Replacements in a nanobody designed against a molybdopterin synthase sulfur carrier subunit

The target was the molybdopterin synthase sulfur carrier subunit from Planctomycetota.

Target sequence: MIRVEFYGIARARAGVAQVDIEAATLGAAVNLLGQKFPDLASECFQGQQLRSGYLANINGQQFTTDASHQLLDGDNLLILSADAGG

Starting nanobody, numbered sequentially along the chain: QVQLQESGGGLVQAGGSLTLSCAVSGLHLHNQVMGWFRQAPGKEREFVAAIMWFIGVAYYTDSVKGRFTISRDNAKNTVFLQMNSLKPEDTAVYYCAAFKPGAGAWLDDEGYYDYWGQGTQVTVSS

Structure prediction before any mutation:
Amino acid sequence: MIRVEFYGIARARAGVAQVDIEAATLGAAVNLLGQKFPDLASECFQGQQLRSGYLANINGQQFTTDASHQLLDGDNLLILSADAGG
Amino acid sequence: QVQLQESGGGLVQAGGSLTLSCAVSGLHLHNQVMGWFRQAPGKEREFVAAIMWFIGVAYYTDSVKGRFTISRDNAKNTVFLQMNSLKPEDTAVYYCAAFKPGAGAWLDDEGYYDYWGQGTQVTVSS
């Protein structure tokens, strides 16, 4: 189970601050989130990729945009803007 | 000219508390990760804590979780490290640092940090 937290534009488009999903990679997570949140998908995602201007962060520790990045049970996945304004 | 200036270091008894400050000039912090690192005599510099400025999310090394809190003051362009329940093992020079996040970067890897302060000494007596 992965806890997904949304920040900035992604939070506005998802309409919730967080959600729990089952996904083994960032790309699988992006795909599931896009199915669950169509407005998020249209603004922040392209297929299994984050659109330019967005980053994922794993556990508050590592930034990534790599769709093949492995997710482990208990991970926190943060979806955020790469150049969030103030 | 980017400058990071640490302050608030000193001598404190074990079990005590201390607040470090890092004032930043010449850098827009809204898109920065701000971090604290420390170096004890004869040891390599190690990660302590970091905060993603714009969202306020913090990350800590295991040995300081529950004792240290990183925070920020947007109005003062300043990051803080509140250190509680201090131990002799926390004795070190503490450095403030900053970088702009990008894909593949790690908040706890000093190699990603572009700007560094001069350091402030913290000494915890037994």
């Amino acid at each position: 189970m992965i806890r997904v937290e949304f920040y900035g534009i992604a939070r506005a488009r998802a309409g919730v601050a967080q959600v729990d999903i089952e996904a083994a990679t960032l790309g699988a997570a992006v795909n599931l989130l896009g199915q669950k949140f169509p407005d998020l998908a249209s603004e922040c995602f392209q297929g299994q990729q984050l659109r330019s201007g967005y980053l994922a962060n794993i556990n508050g520790q590592q930034f990534t945009t790599d769709a093949s990045h492995q997710l482990l049970d208990g991970d926190n996945l943060l979806i955020l803007s790469a150049d969030a304004g103030g | 000219q980017v400058q990071l200036q640490e302050s608030g270091g000193g001598l404190v008894q074990a079990g005590g508390s201390l607040t470090l400050s890092c004032a930043v000039s010449g850098l827009h912090l809204h898109n920065q990760v701000m971090g604290w690192f420390r170096q004890a005599p004869g040891k390599e510099r190690e990660f302590v804590a970091a905060i993603m400025w714009f969202i306020g999310v913090a990350y800590y090394t295991d040995s300081v979780k529950g004792r240290f809190t990183i925070s920020r003051d947007n109005a003062k362009n300043t990051v803080f490290l509140q250190m509680n329940s201090l131990k002799p093992e926390d004795t070190a020079v503490y450095y403030c640092a900053a970088f702009k996040p990008g894909a593949g970067a790690w908040l706890d890897d000093e190699g990603y940090y572009d700007y560094w302060g001069q350091g402030t000494q913290v000494t915890v007596s037994s």

All structures here were predicted, and every verdict on binding was computed from them rather than measured.

The first mutant combined p.Gly104Phe and p.Ala105Leu in the binder's CDR3, and predicted binding was far weaker than for the starting design, which remained the current lead. Both original residues had formed backbone hydrogen bonds with target Phe63. The mutant could not be placed confidently on the target, so its contacts were unknown. Added bulk may have kept the backbones apart.

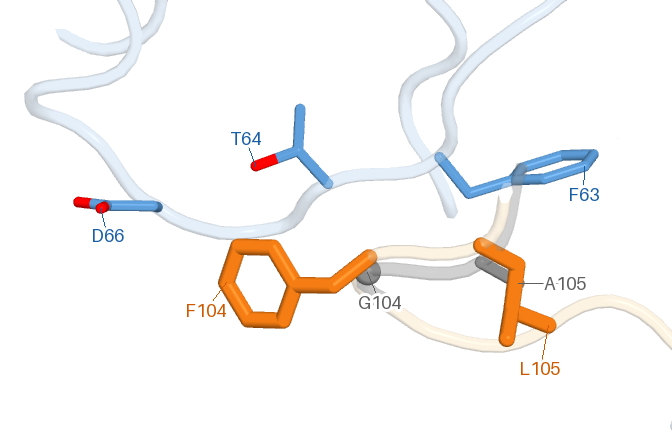
Replacements p.Gly104Phe and p.Ala105Leu near target Phe63, Thr64 and Asp66, with old side chains in gray, new ones in orange and target residues in blue. Here and below, any dashes link polar atoms that lie close in one sampled model; the text goes by what most predictions agree on, which may be fewer bonds.

The CDR3 pair p.Ala105Phe and p.Leu107Asn was predicted to be tolerated, with no gain to justify keeping it. Binder Phe105 retained the backbone bond to target Phe63, so a large residue could fit here. Binder Asn107 gave up leucine's contact with Phe63 but preserved its hold on target Gln61 and added a hydrogen bond to the backbone of target Gly60.

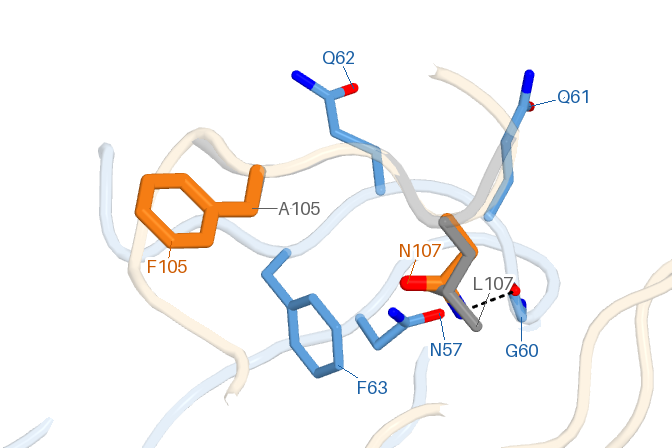
Replacements p.Ala105Phe and p.Leu107Asn beside target Asn57 and Gly60 through Phe63.

With p.Ile55Asp in CDR2 alongside p.Leu107Asn, the nanobody was much less likely to bind, by the model, and no reliable pose emerged. Binder Ile55 had rested against target Tyr7. Since Asn107 had been accommodated in the previous mutant, suspicion fell on the aspartate, whose charge would be a poor match for an aromatic face.

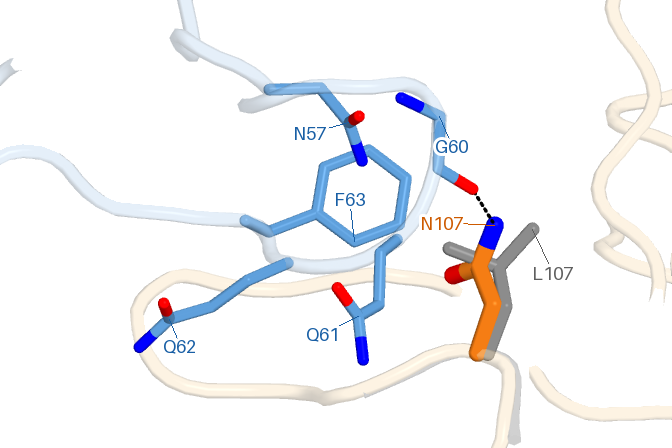
Replacement p.Leu107Asn with target Asn57 and Gly60 through Phe63.

Combining p.Tyr59Phe in CDR2 with p.Ala103Arg in CDR3 left predicted binding about the same, and the current lead stood. Without its hydroxyl, binder residue 59 lost a hydrogen bond to target Gln61 but still lay against that residue and Gly60. Binder Arg103 bonded to the backbones of target Leu50, Thr64 and Thr65. Binder Pro101 also reached target Leu55, while binder Gly104 lost its bond to Phe63. Gains and losses may have cancelled.

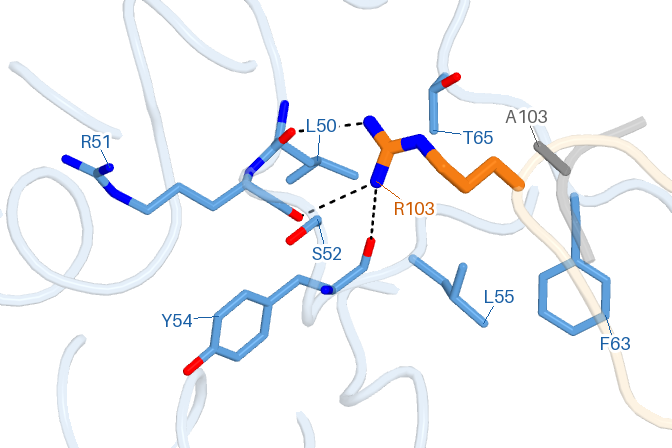
Replacement p.Ala103Arg among target residues including Leu50, Leu55, Phe63 and Thr65.

On its own, p.Met52Ile in CDR2 was neutral in the calculation and was not carried forward. Methionine had touched target Gly60 and Phe63, whereas the shorter, branched isoleucine touched only Phe63. Nonpolar contact with that ring apparently mattered more than reaching the glycine.

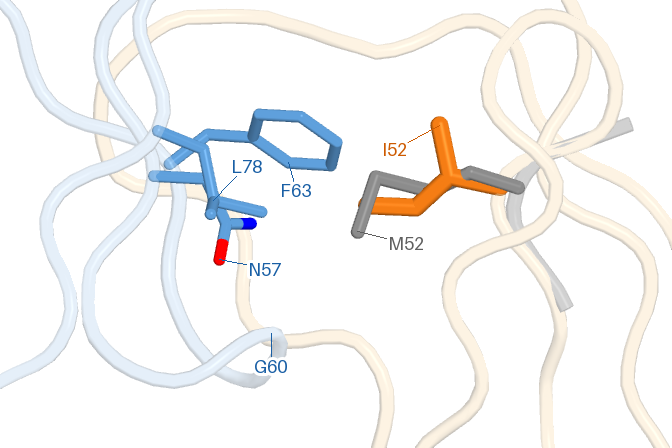
Replacement p.Met52Ile near target Asn57, Gly60, Phe63 and Leu78.

The mutant carrying p.Ile55Phe and p.Ala103Leu was strongly disfavored by the calculation. Binder Phe55 reached target Leu80 as well as Tyr7, and binder Leu103 stayed against target Thr65 while bonding to Thr64 through the backbone. However, binder Val33 and Gly104 both lost their contacts with target Phe63. The larger side chains may have shifted the loops, though neither could be blamed alone.

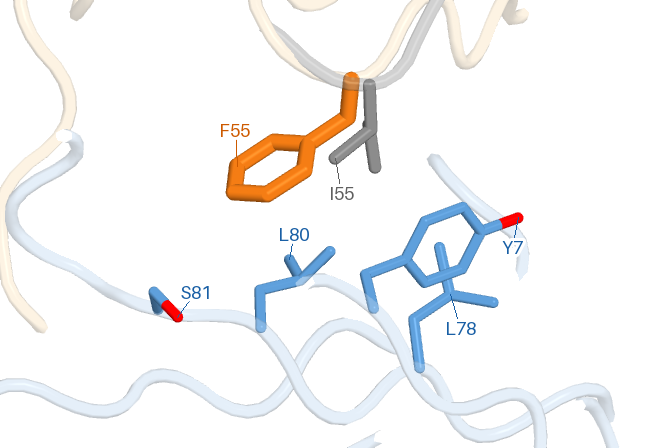
Replacement p.Ile55Phe with target Tyr7, Leu78, Leu80 and Ser81.

Pairing p.Met52Asn with the CDR3 replacement p.Trp106Tyr made predicted binding much weaker. Binder Tyr106 kept tryptophan's contacts with target Gln61 and Gln62 and added a hydrogen bond to Gln62. Binder Asn52 only grazed target Phe63 and Leu80. The likelier cause was therefore the short, polar amide, which left the phenylalanine ring less well covered.

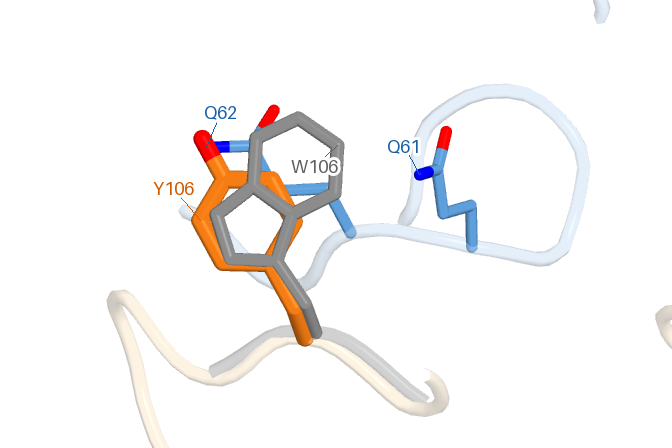
Replacement p.Trp106Tyr beside target Gln61 and Gln62.

Together, p.Met52Leu and p.Ala103Leu were predicted to be very damaging. Binder Leu52 touched target Phe63 but not Gly60, just as the tolerated isoleucine had. Binder Leu103 again met target Thr64 and Thr65, binder Gly104 again lost its bond to Phe63, and binder Asp108 stopped resting against target Gln61. Leu103 was a plausible culprit, but size or the lost Gly104 bond could not be the whole explanation, since the neutral Arg103 mutant shared both.

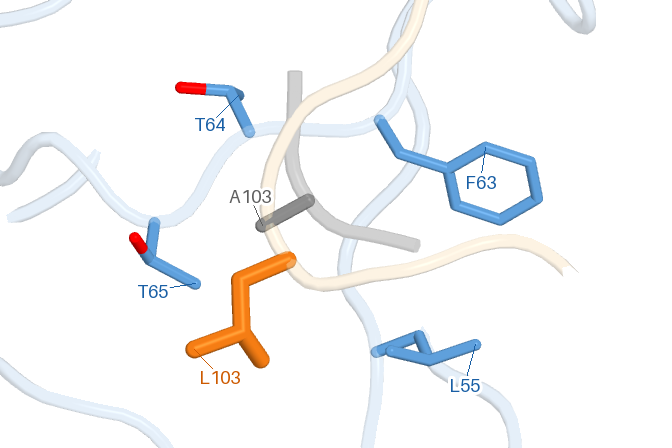
Replacement p.Ala103Leu near target Leu55, Phe63, Thr64 and Thr65.

The neighboring CDR2 replacements p.Phe54Leu and p.Ile55Leu gave a mutant far less likely to bind, by the model. Binder residue 54 kept target Ala84 but let go of Leu80, which the binder's new Leu55 picked up in addition to target Tyr7. This modest exchange did not explain so large a drop, although a preference for isoleucine's shape at position 55 was possible.

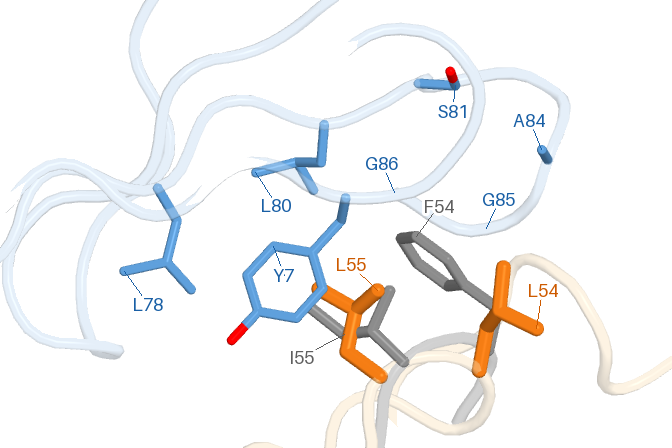
Replacements p.Phe54Leu and p.Ile55Leu with target residues including Tyr7, Leu80 and Ala84.

When p.Phe99Tyr and p.Gly104Leu were introduced into CDR3, predicted binding was weaker. Binder residue 99 only brushed target Phe63, before and after. Binder Leu104 lost glycine's backbone bond to Phe63 and made only glancing contact with target Gln62 through Thr64. New contacts from binder Phe54, Pro101 and Ala103 to target Gly8, Leu55 and Thr64, respectively, did not compensate. Glycine probably suited this close approach because it has no side chain to accommodate.

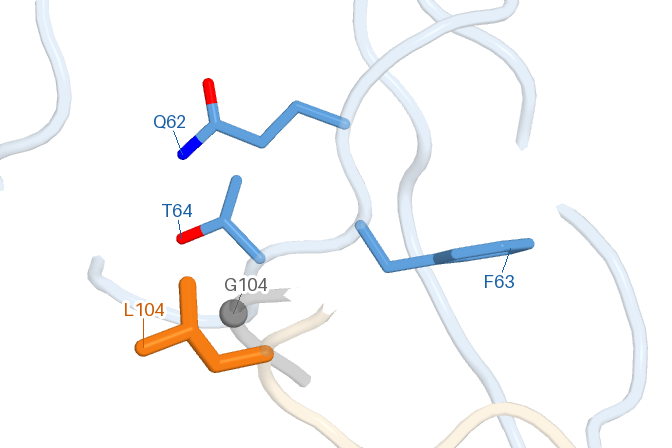
Replacement p.Gly104Leu beside target Gln62, Phe63 and Thr64.

The single CDR3 replacement p.Tyr112Phe was favored by the calculation, and this mutant became the current lead. Neither tyrosine nor phenylalanine at this binder position made steady contact with the target, so the contacts did not explain the gain. Removing the hydroxyl may have affected how the loop settled against the rest of the nanobody.

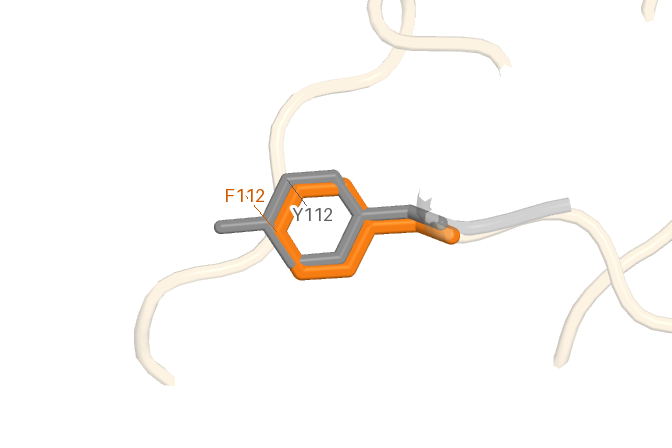
Replacement p.Tyr112Phe, with no target residue close enough to be drawn.

Adding p.His30Leu in CDR1 and p.Val57Gln in CDR2 to the new lead weakened predicted binding. Binder His30 had formed a hydrogen bond to the backbone of target Ala84, a residue leucine could only lean against. Binder Val57 had fitted against target Tyr7 and Leu78, but glutamine merely skimmed them, along with Glu5 and Gly60. Binder Ile55 gained target Leu80, while binder Asp108 lost its packing against Gln61. The missing bond or the poorer nonpolar fit could each have contributed.

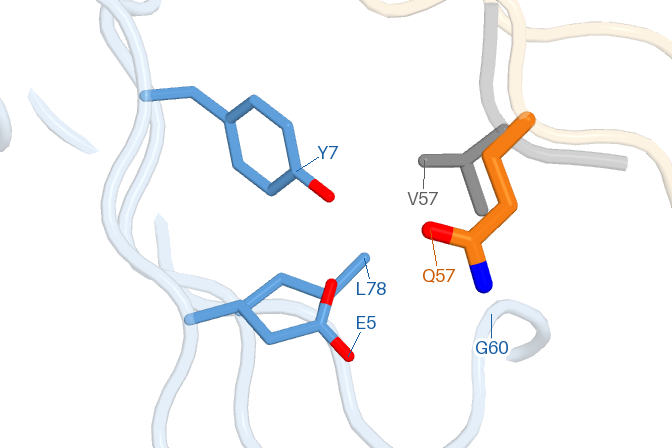
Replacement p.Val57Gln among target Glu5, Tyr7, Gly60 and Leu78.

Next came p.Val57Ile and the CDR3 replacement p.Pro101Ser, a combination predicted to be severely damaging. The model found no trustworthy arrangement for the complex. Binder Val57 had contacted target Tyr7 and Leu78, and binder Pro101 had lain against target Phe63. Isoleucine may have crowded its site, or the small, polar serine may have offered the ring too little nonpolar surface.

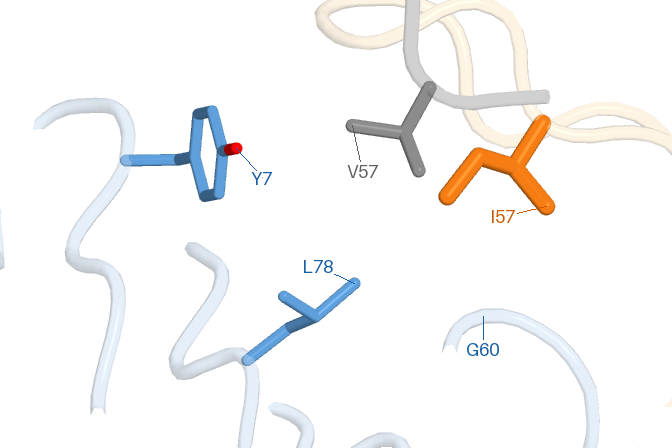
Replacement p.Val57Ile near target Tyr7, Gly60 and Leu78.

For p.Ala103Pro with p.Trp106Arg, predicted binding was stronger, and both joined Phe112 in the current lead. Where alanine had touched target Thr64 and Thr65, binder Pro103 sat against target Leu55 and Thr65. Binder Arg106 preserved the contacts with target Gln61 and Gln62 and added a hydrogen bond to Gln62, while binder Met52 gained target Asn57. Proline may have steadied the loop, and arginine is a good donor for a glutamine amide. The credit could not be divided, and Tyr106 had also bonded to Gln62 in a disfavored mutant.

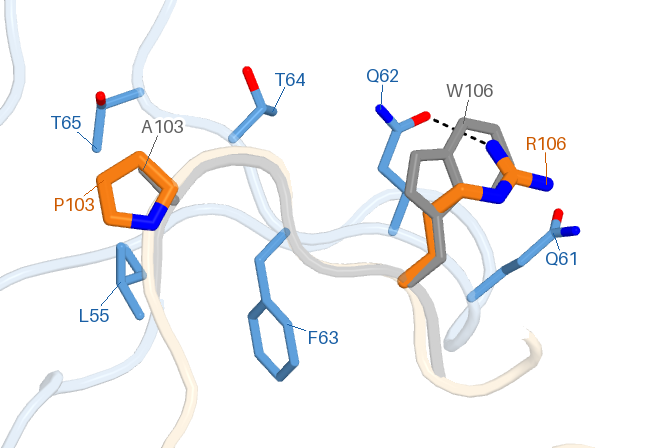
Replacements p.Ala103Pro and p.Trp106Arg with target Leu55 and Gln61 through Thr65.

In CDR1, p.Asn31His made little difference to predicted binding and was not retained. Asparagine had only brushed target Ala82 and Asp83, whereas histidine rested on Asp83 and hydrogen bonded to its backbone. Meanwhile binder Phe54 lost target Ala84, so one peripheral contact seemed to have been traded for another.

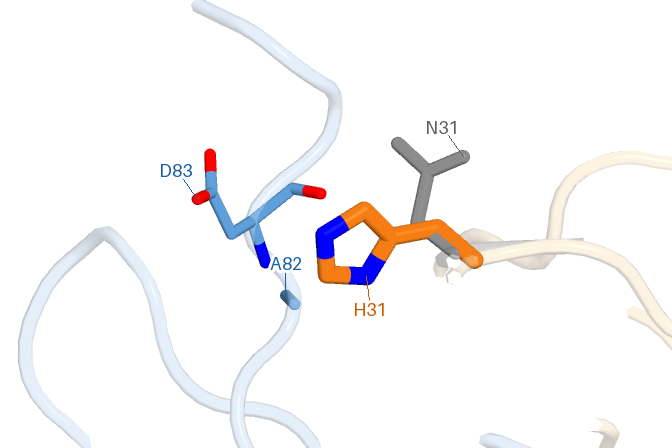
Replacement p.Asn31His beside target Ala82 and Asp83.

The combination of p.Phe54Tyr and p.Leu107Ala was predicted to be advantageous, and it was carried into the current lead. Binder Tyr54 had no steady target contact, although phenylalanine had touched target Ala84. Binder Ala107 kept the backbone bond and packing with target Gln61 but no longer reached Phe63, which binder Ala105 now nestled against. Trimming the leucine may have let CDR3 sit more closely, though neither replacement was tested alone.

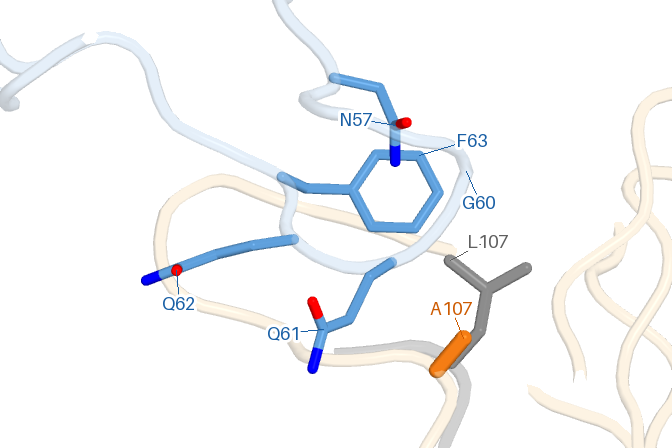
Replacement p.Leu107Ala near target Asn57 and Gly60 through Phe63.

Introducing p.Pro103Arg and p.Ala105Lys left the nanobody much less likely to bind, by the model, and it adopted a different pose. Binder Arg103 lost proline's contact with target Leu55 and scarcely reached Thr65. Binder Lys105 abandoned target Phe63 for hydrogen bonds involving Thr64 and Thr65. Arg103 and Phe105 had each appeared in tolerated mutants, so bulk alone was an unlikely cause. Losing proline's rigidity or placing lysine's charge near the ring may have displaced the loop.

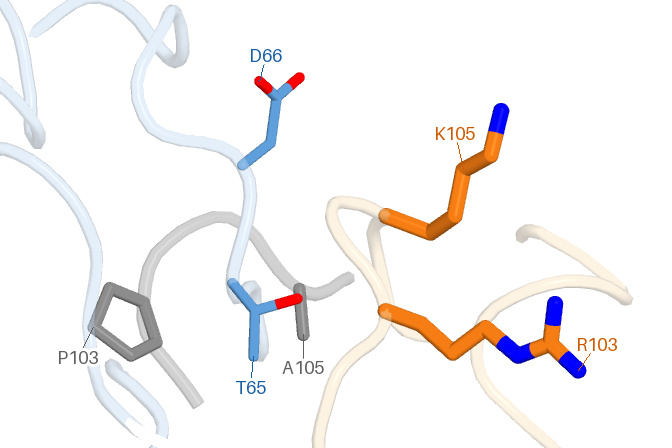
Replacements p.Pro103Arg and p.Ala105Lys near target Thr65 and Asp66, with the old binder laid onto the new pose.

The CDR3 replacements p.Pro101Met and p.Gly102Arg were predicted to be tolerated but brought no advantage, so the current lead was unchanged. Binder Met101 kept target Phe63 and extended to Leu80, while binder Arg102, like glycine, only grazed target Leu55 and Phe63. Binder Tyr54 gained a bond to the backbone of target Ser81, and binder Phe99 took up contact with Phe63 as Ala105 lost its packing there. Position 101 thus appeared to accept another nonpolar residue.

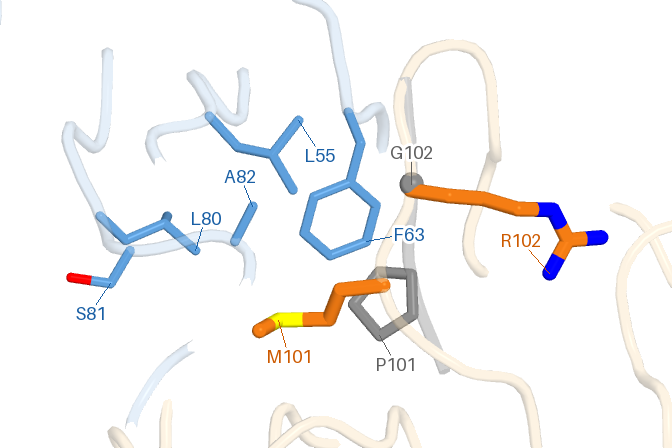
Replacements p.Pro101Met and p.Gly102Arg with target residues including Leu55, Phe63 and Leu80.

The best design overall carried p.Phe54Tyr, p.Ala103Pro, p.Trp106Arg, p.Leu107Ala and p.Tyr112Phe. Its predicted binding was far stronger than that of the starting nanobody, and its interface was modelled with confidence.

Final sequence: QVQLQESGGGLVQAGGSLTLSCAVSGLHLHNQVMGWFRQAPGKEREFVAAIMWYIGVAYYTDSVKGRFTISRDNAKNTVFLQMNSLKPEDTAVYYCAAFKPGPGARADDEGFYDYWGQGTQVTVSS

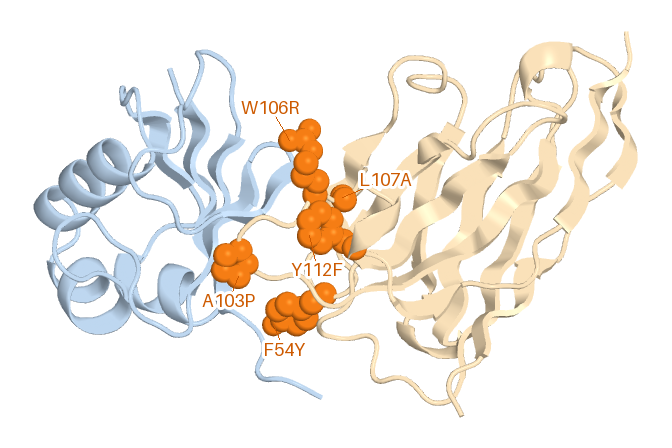
The whole final complex, with the target in pale blue, the binder in pale orange and side chains that differ from the start as orange spheres.

The predictions favored a binder whose CDR3 ran closely along the target strand from Gln61 to Phe63, with backbone hydrogen bonds from binder positions 104, 105 and 107. Glycine was preferred at 104, and the best design used alanine at the other two, although Phe105 and Asn107 were tolerated together. Target Phe63 was the center of the interface, covered by nonpolar side chains at binder positions 33, 52, 101 and 105. Binder Pro103 met target Leu55 and Thr65, while binder Ile55 and Val57 supplied compact nonpolar surfaces for target Tyr7 and Leu78. The target's glutamines took hydrogen-bonding partners, with binder Tyr59 and Asp108 at Gln61 and Arg106 at Gln62. Away from the interface, the calculation preferred phenylalanine to tyrosine at binder position 112.

The predictions argued against bulk at binder position 104, leucine at 103, lysine at 105, polar residues at 52, 57 or 101, and each substitute tried for Ile55. These warnings all came from paired replacements, so they applied most firmly to the combinations tested. Extra contacts at the edges did not reliably help, and the favored designs were ones that kept Phe63 covered and the backbone pairing intact.